Side-chain recognition between a nanobody and a MobA-like domain

The target was a MobA-like NTP transferase domain-containing protein from Halobacteria: MCGGRGTRLDTEKEKPLYPVAGRPMVDFVLDALDASRVDSVTAAVTPATPDTAAHLDAHPADVDLLETPGAGYVADLGVALDAVDSPVLTVAADLPLLDAIAVDRVLALSVTDSVQVCVPAALKRRLGASADTTYERDGRELAPTGVNVVADADTETMHLSYDARYAVNVNRRTDAALAEALL

The starting binder was a nanobody (VHH): QVQLVESGGGLVQAGGSLRLSCAASGRLFDDSNMGWFRQAPGKERDIVAAILGDDGILYYADSVKGRFTISRDNAKNTVYLQMNSLKPEDTAVYYCNANWLSADNGMFKRSWGQGTQVTVSS

In silico complex, binder last:
């Protein structure tokens, strides 16, 4: 999902192209997916991210581009899910610490259920990462990571992880500096 | 849980009109999408029209632009598809769809209706 403007990063660049350790952060996610057991990679781009689309089109990895309306996460994901076969692994483009091992662990969790990967908000805060969106579950504050499996079945599983590879979403310059330190 | 019930399908001659309705039961939030898809025999299900997000951005497939109009009545929690200038190629089962994020855990959710048949005779 490559639709962000990067306004919290205080940059003219589109969010997926924001540099982490001198590389566009979307490239870390592509490397993780390319080295994983996924069958194919589709990048959802919006009218707000034309430079990201051009970057991905020029990228040597085999990535299919899909235009989505840029009408917010729910709308854009709904369009993307209609264009690809289910089940699908969905990954935010702002996870530069993600690697193939972390991806393959999620793929091993279920063949039938939808899966949401969460980390404790306390883990993100202890690392020094931003925790802008959280939900309470069973007396714990959890943060969705932007790593999900969307399946056709009604059954759902929340997977709680303490792995930092899921825990650093780059929303602010301080998140990018943290990701660079942990790479 | 959101349940979707479609109505308004039927048999119509080419050039005619139909209005489909989709009533949602349960709670939908402001950033929910609602829309229509169709599936012709032997084909994949394709998007027809949608109302996207709380901004109400309208989406139409190229094959229906200018002929179909999607609208929503928030008070009745219902979405409509006005289909004008119908062609035999519009013959399909039409499905209502809704997408949203769960307020409890932020998980992406979708719901589909059972479908309503639209048949356009030449």
């Amino acid at each position: 999902m490559c639709g962000g403007r990067g306004t919290r990063l205080d940059t003219e660049k589109e969010k997926p192209l924001y540099p982490v350790a001198g590389r566009p952060m979307v490239d870390f996610v592509l490397d993780a997916l390319d080295a994983s057991r996924v069958d194919s990679v589709t990048a959802a781009v919006t009218p707000a991210t034309p430079d990201t689309a051009a970057h991905l089109d020029a990228h040597p990895a085999d990535v299919d581009l899909l235009e989505t309306p840029g009408a917010g996460y729910v709308a854009d994901l709904g369009v993307a899910l209609d264009a690809v076969d289910s089940p699908v692994l969905t990954v935010a483009a702002d996870l530069p610490l993600l690697d193939a091992i972390a991806v393959d662990r999620v793929l091993a969790l279920s063949v039938t259920d939808s899966v949401q990967v969460c980390v404790p908000a306390a883990l993100k805060r202890r690392l020094g990462a931003s925790a802008d969106t959280t939900y309470e579950r069973d007396g714990r504050e959890l943060a969705p990571t932007g790593v999900n499996v969307v399946a056709d079945a009604d059954t759902e599983t929340m997977h709680l992880s303490y792995d930092a590879r899921y825990a650093v979403n780059v929303n602010r310059r301080t998140d990018a500096a943290l990701a660079e330190a942990l790479l | 849980q959101v349940q979707l019930v479609e109505s308004g399908g039927g048999l119509v001659q080419a050039g005619g009109s139909l209005r489909l309705s989709c009533a949602a039961s349960g709670r939908l939030f402001d950033d929910s999408n609602m829309g229509w898809f169709r599936q012709a025999p032997g084909k994949e299900r394709d998007i027809v029209a949608a109302i996207l997000g709380d901004d109400g951005i309208l989406y139409y497939a190229d094959s229906v632009k200018g002929r179909f109009t999607i609208s929503r009545d928030n008070a009745k929690n219902t979405v409509y598809l006005q289909m004008n200038s119908l062609k035999p190629e519009d013959t399909a089962v039409y499905y209502c769809n809704a997408n949203w994020l769960s307020a409890d855990n932020g998980m992406f959710k979708r719901s589909w209706g059972q479908g309503t048949q639209v048949t356009v005779s030449s």

The site combined a helical stretch of the target, from Tyr73 to Asp82, with strands carrying Ser114, Gln116 and Glu156. The nanobody met it chiefly through CDR3, with further contacts from CDR1, CDR2 and the framework. Residues are numbered sequentially along each chain, not by an antibody scheme.

Every structure, and every gain, loss or neutral effect, was a computational estimate rather than a measurement. Each mutant was made from, and compared with, the best nanobody so far, called the template.

Mutant 1. Two CDR3 mutations were combined, Asn105 to Val and Arg110 to Asn. Asn105 had made a backbone hydrogen bond to target Gln116, while Arg110 had lain against target Leu81 and formed a salt bridge with Asp82. Predicted binding was greatly reduced. No reliable pose emerged. Asn is too short and lacks the charge to replace that bridge, a plausible cause, although Val may have contributed.

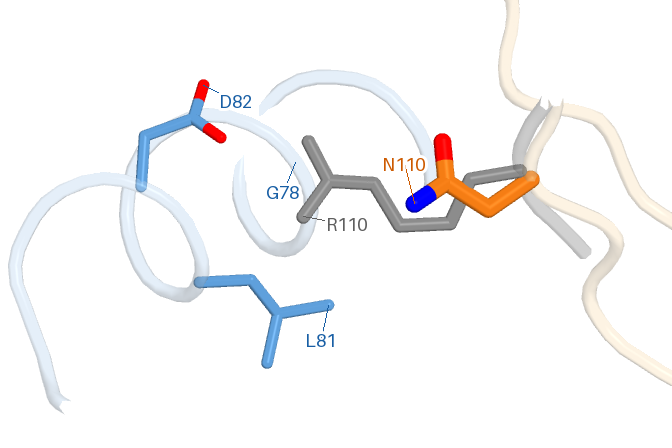
Arg110 to Asn, laid onto the template's pose near target Gly78, Leu81 and Asp82, with the old side chain gray, the new one orange and target residues blue. Throughout, dashed lines are the polar contacts of just the one model drawn; the text follows the consensus of the predictions, so the two can differ.

Mutant 2. Lys109 in CDR3, which formed a salt bridge with target Glu156, was changed to Asp. Predicted affinity fell sharply, and the nanobody could not be placed with confidence. Setting one carboxylate opposite another probably turned attraction into repulsion.

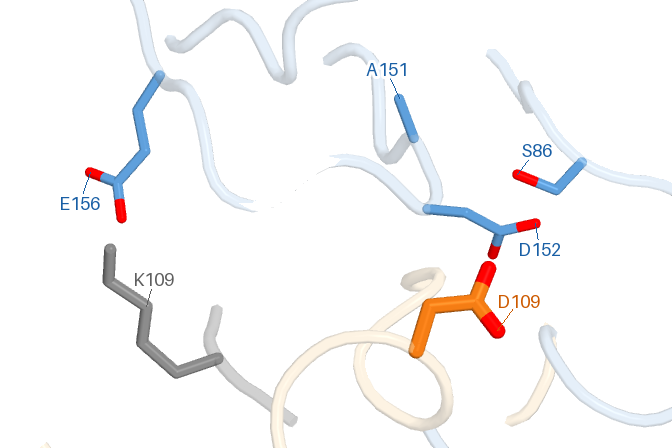
Lys109 to Asp, laid onto the template's pose near target Asp152 and Glu156.

Mutant 3. The mutations were Leu52 to Asn, in CDR2, and Asn105 to Ser. Leu52 had rested on target Pro69, Ala71 and Ala75, and Asn105 had bonded to target Gln116. Predicted binding was essentially unchanged, and the template was kept. Ser105 preserved the backbone hydrogen bond, which needs no particular side chain. Asn52 made no lasting contact, but the binder's Leu58 settled against target Ala75, perhaps compensating.

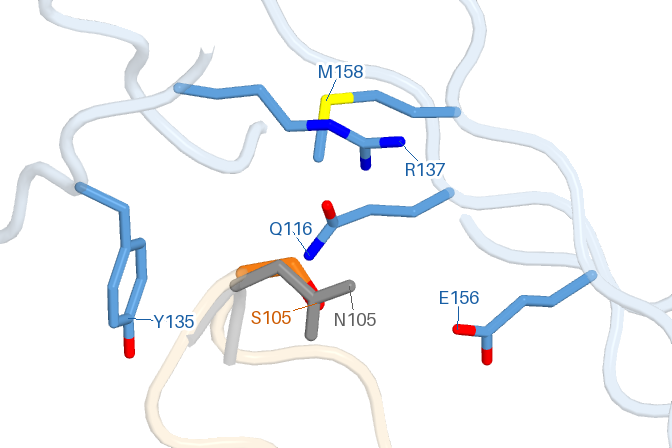
Asn105 to Ser, with target Gln116, Tyr135, Arg137 and Glu156.

Mutant 4. Gly106 in CDR3, which only grazed target Gln116 and Tyr135, became Ala. The mutation was predicted to be harmless, though not helpful enough to retain. Ala106 still brushed Gln116, so the loop apparently had room for a methyl group but gained little from it.

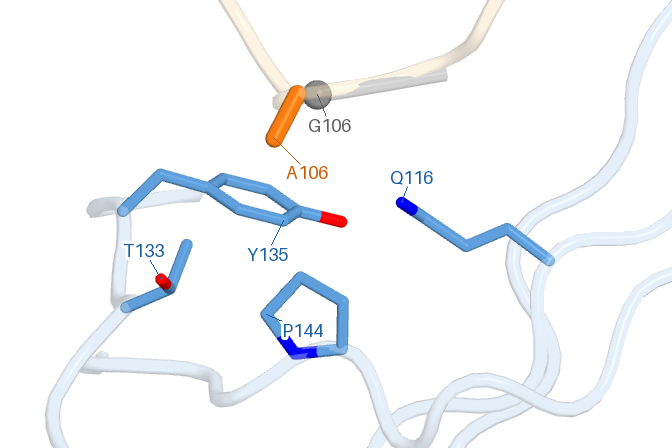
Gly106 to Ala, with target Gln116, Tyr135 and Pro144.

Mutant 5. Gly106 to Pro was paired with Lys109 to Arg, altering the light contact with target Gln116 and Tyr135 and the salt bridge to target Glu156. The result was a large predicted loss, with no dependable pose. Since Arg conserves the charge, suspicion fell on Pro, whose ring restricts the backbone and removes its amide hydrogen.

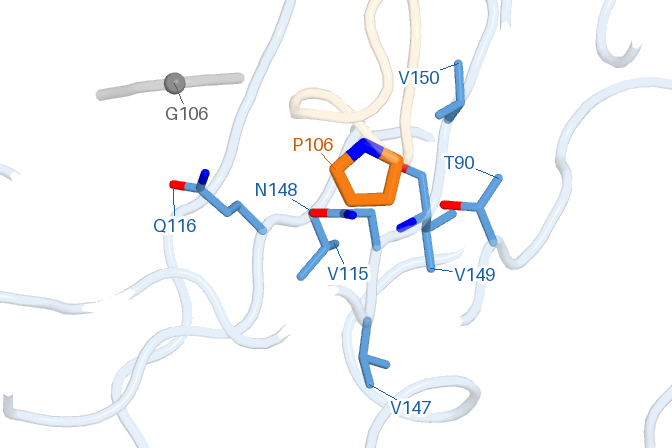
Gly106 to Pro, laid onto the template's pose near target Val115, Gln116 and Val150.

Mutant 6. Ser102 to Val and Gly106 to Ile were made together in CDR3. Ser102 had no consistent partner, and Gly106 lay at the fringe of target Gln116 and Tyr135. The modelled interaction became much weaker, leaving the pose uncertain. Both replacements branch close to the backbone, and either could have distorted the loop.

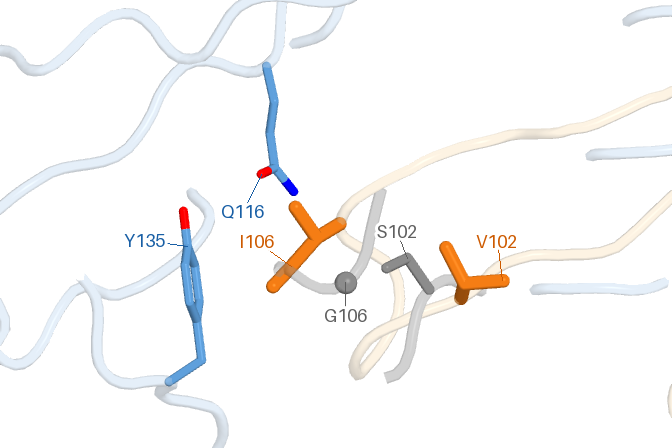
Gly106 to Ile and Ser102 to Val, with target Gln116 and Tyr135.

Mutant 7. This CDR3 mutant carried Leu101 to Arg and Met107 to Leu. Leu101 had packed against target Tyr73 and Val74, and Met107 against target Ser114, Gln116 and Glu156. Predicted binding was reduced, and no trustworthy pose was obtained. A charged group may have suited the nonpolar Tyr73 and Val74 patch poorly, though the branched Leu107 could also have been responsible.

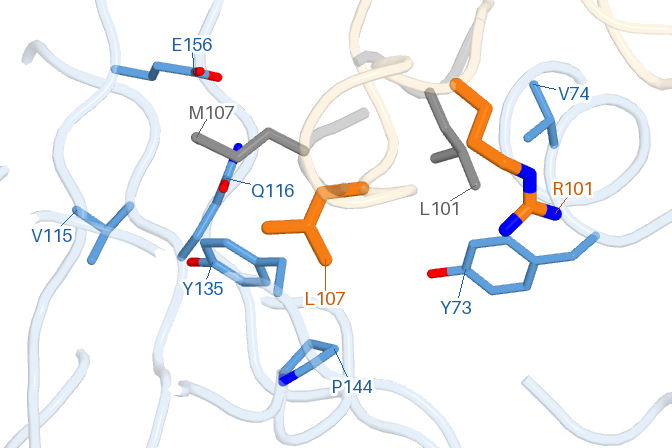
Leu101 to Arg and Met107 to Leu, with target Tyr73, Val74, Gln116 and Glu156.

Mutant 8. Ser102, which had no regular target contact, became Ala, and Lys109, the partner of target Glu156, became Tyr. Together they were predicted to be very harmful. The binding mode was left unresolved. As in mutant 2, position 109 had lost its positive charge, the likelier explanation, although Ala102 was not tested alone.

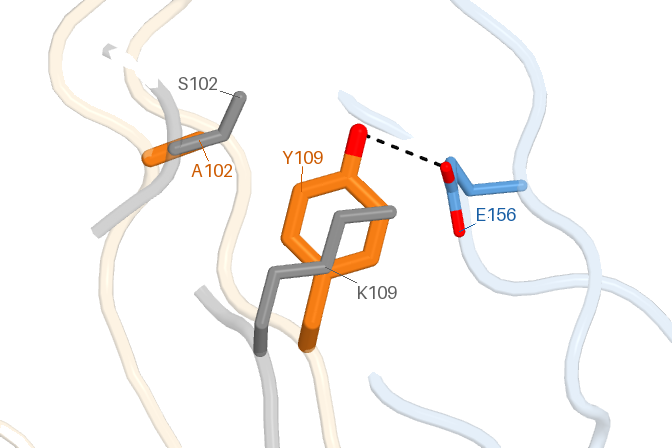
Lys109 to Tyr and Ser102 to Ala, with target Glu156.

Mutant 9. Trp100 to Tyr, in CDR3, accompanied Lys109 to Arg. Trp100 had skimmed target Val74, and Lys109 had paired with target Glu156. Predicted binding improved, and this mutant became the template. Tyr100 remained marginal, whereas Arg109 kept the salt bridge and added a hydrogen bond to the backbone of target Asp154. The binder's Asn105 gained a hydrogen bond to Glu156, and its Leu52 lost its packing on target Ala71. A guanidinium group can engage several acceptors at once, which may explain the gain, but the two mutations were not separated. The tolerance of Arg here also pointed to Pro as the problem in mutant 5.

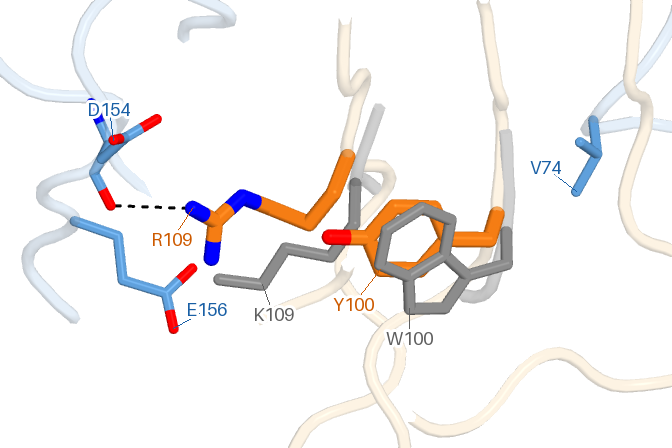
Lys109 to Arg and Trp100 to Tyr, with target Val74, Asp154 and Glu156.

Mutant 10. Asn99 in CDR3, in slight contact with target Val74 and Gly78, was replaced by Asp. Predicted affinity rose, and the mutation was carried forward. Asp99 touched the same residues just as lightly, but the binder's Arg110 exchanged its packing on target Leu81 for a hydrogen bond to the Gly78 backbone. The benefit may have been indirect, with the new negative charge helping to orient that arginine.

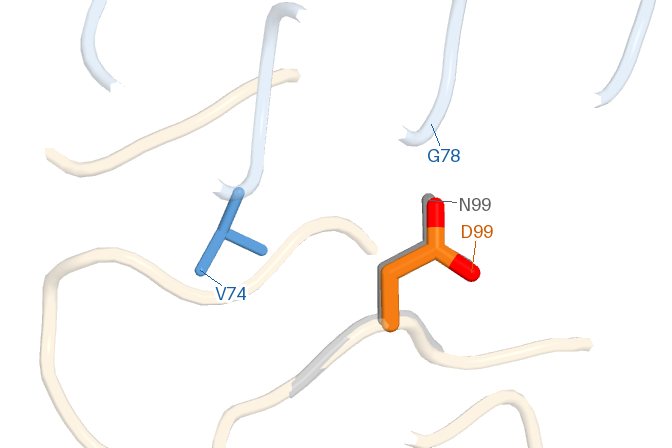
Asn99 to Asp, with target Val74 and Gly78.

Mutant 11. Tyr100 to Ser was combined with Leu101 to Tyr. The former residue had brushed target Val74, and the latter had sat against target Tyr73 and Val74. A large predicted loss followed, and no pose could be assigned with confidence. Removing one ring might have deprived the loop of support, while adding the other might have crowded the helix.

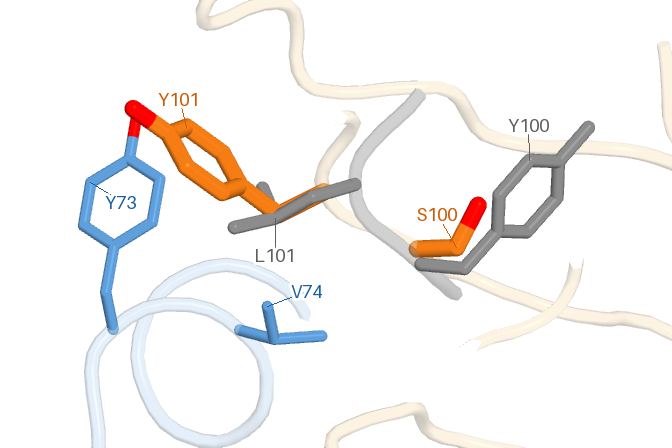
Tyr100 to Ser and Leu101 to Tyr, with target Tyr73 and Val74.

Mutant 12. Leu101 to Tyr was next made alone, at the contact with target Tyr73 and Val74. The modelled interaction was far weaker. Tyr101 reached both residues, but the surrounding interface shifted. The binder's Asn33 lost its packing and hydrogen bond at Val74, bonding instead to the backbone of target Ala75. Leu52 gained packing on target Val79, and Asn105 lost its backbone bond to target Gln116. The larger ring appeared to displace the nanobody, and could by itself account for the loss in mutant 11.

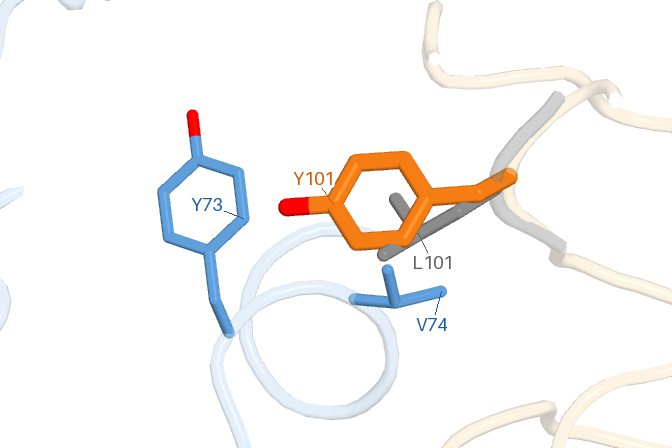
Leu101 to Tyr, with target Tyr73 and Val74.

Mutant 13. The mutations were Met107 to Arg and Phe108 to Tyr, both in CDR3. Met107 had lain across target Ser114, Val115, Gln116 and Glu156, and Phe108 had nestled among target Val74, Leu77, Gly78, Leu81 and Val150. Predicted affinity dropped steeply, with no convincing pose. Burying a hydroxyl in that hydrophobic pocket would probably be costly, though Arg107 may also have fitted badly.

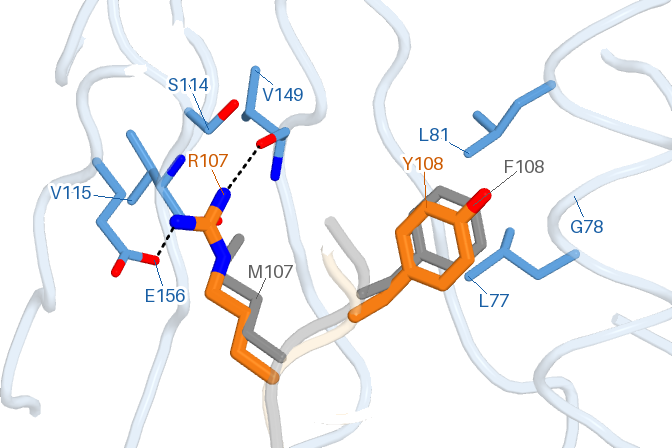
Met107 to Arg and Phe108 to Tyr, with target Leu77, Leu81, Val115 and Glu156.

Mutant 14. Leu52 to Phe was joined by Phe108 to His. Leu52 by now only grazed target Pro69, Ala75 and Val79, while Phe108 occupied the hydrophobic pocket. Predicted binding was severely reduced, and the placement was unreliable. The smaller, polar imidazole was probably a poor partner for the pocket's aliphatic lining, although an effect of Phe52 could not be excluded.

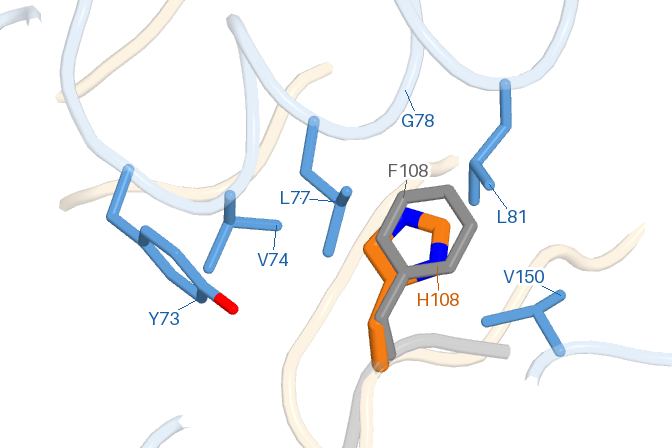
Phe108 to His, with target Val74, Leu77, Leu81 and Val150.

Mutant 15. Phe108 alone was changed, to Ser, in the pocket formed by target Val74, Leu77, Gly78, Leu81 and Val150. This single mutation was predicted to be highly harmful, and the nanobody no longer docked convincingly. Ser would leave the pocket largely empty. With mutants 13 and 14, this suggested a need for a large, nonpolar side chain.

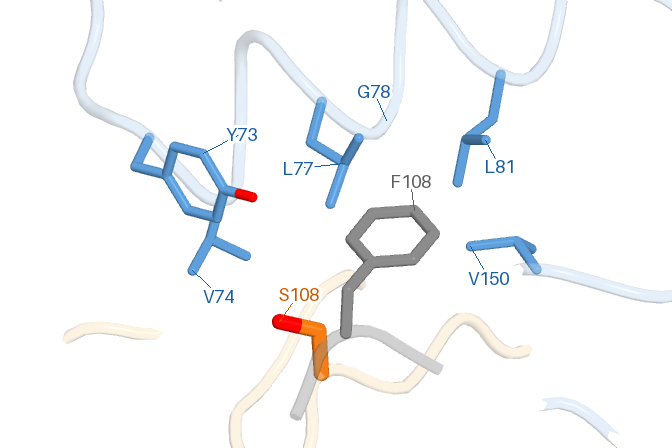
Phe108 to Ser, with target Val74, Leu77, Gly78, Leu81 and Val150.

Mutant 16. Asp104 and Met107 in CDR3 each became Ser. Asp104 had lightly touched target Tyr135, and Met107 had covered target Ser114, Val115, Gln116 and Glu156. Predicted affinity stayed about level, so the template stood. Ser104 still grazed Tyr135, Ser107 hydrogen-bonded to Glu156, and the binder's Asn105 traded packing on Gln116 for a hydrogen bond to it. These polar contacts may have offset the lost methionine packing.

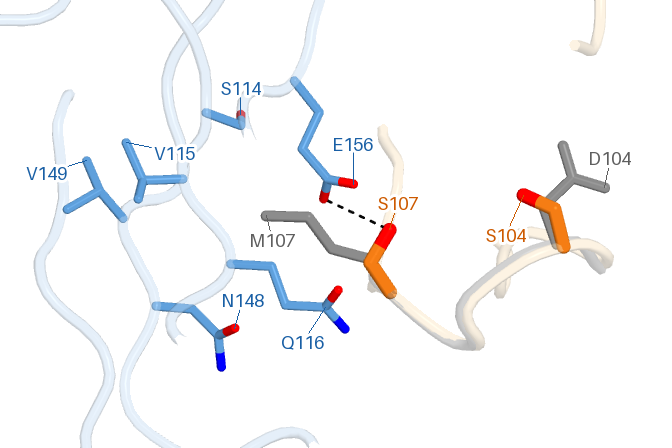
Met107 to Ser and Asp104 to Ser, with target Ser114, Val115, Gln116 and Glu156.

Mutant 17. Phe29 to Pro in CDR1 was combined with Asp54 to Glu in CDR2. Neither original residue had a persistent target contact. There was a predicted gain, and both mutations were adopted. The new residues also stayed clear of the target, so the contacts did not explain the result, and neither mutation could be credited individually.

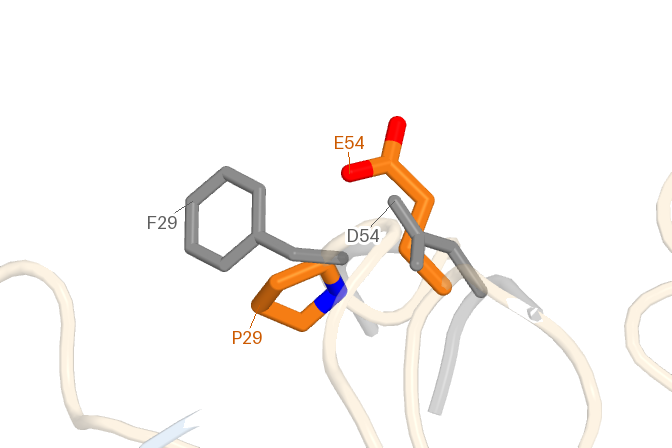
Phe29 to Pro and Asp54 to Glu, with no target residue close enough to be drawn.

Mutant 17 was the best design overall, with a confidently modelled interface and predicted binding far better than at the start. It carried Phe29 to Pro, Asp54 to Glu, Asn99 to Asp, Trp100 to Tyr and Lys109 to Arg: QVQLVESGGGLVQAGGSLRLSCAASGRLPDDSNMGWFRQAPGKERDIVAAILGEDGILYYADSVKGRFTISRDNAKNTVYLQMNSLKPEDTAVYYCNADYLSADNGMFRRSWGQGTQVTVSS

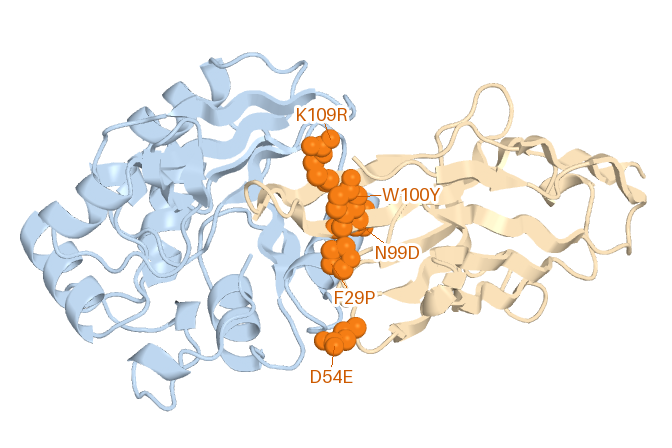
The final complex, with the target pale blue, the binder pale orange and side chains that differ from the start as orange spheres.

The predictions favored a hydrophobic core flanked by positive charges. The binder's Phe108 served the target pocket around Val74, Leu77 and Leu81, and Leu101 suited target Tyr73 and Val74. Arg109 engaged target Glu156 and the Asp154 backbone, while Arg110 engaged target Asp82 and the Gly78 backbone, apparently aided by Asp99. The binder's Asn33 and Phe37, neither of them varied, supported the helix contact at Val74 and Asp82, respectively.

Along the strands there was more latitude. Asn105 and Met107 made the contacts in the final design, but mutants with Ser at either position were predicted to bind about as well as their templates. Position 106 accommodated Gly or Ala. The predictions argued against a small or polar residue at 108, added bulk at 101, and loss of positive charge at 109. Less certainly, since the evidence came only from paired mutations, they also disfavored removing the charge at 110 or placing Pro or Ile at 106.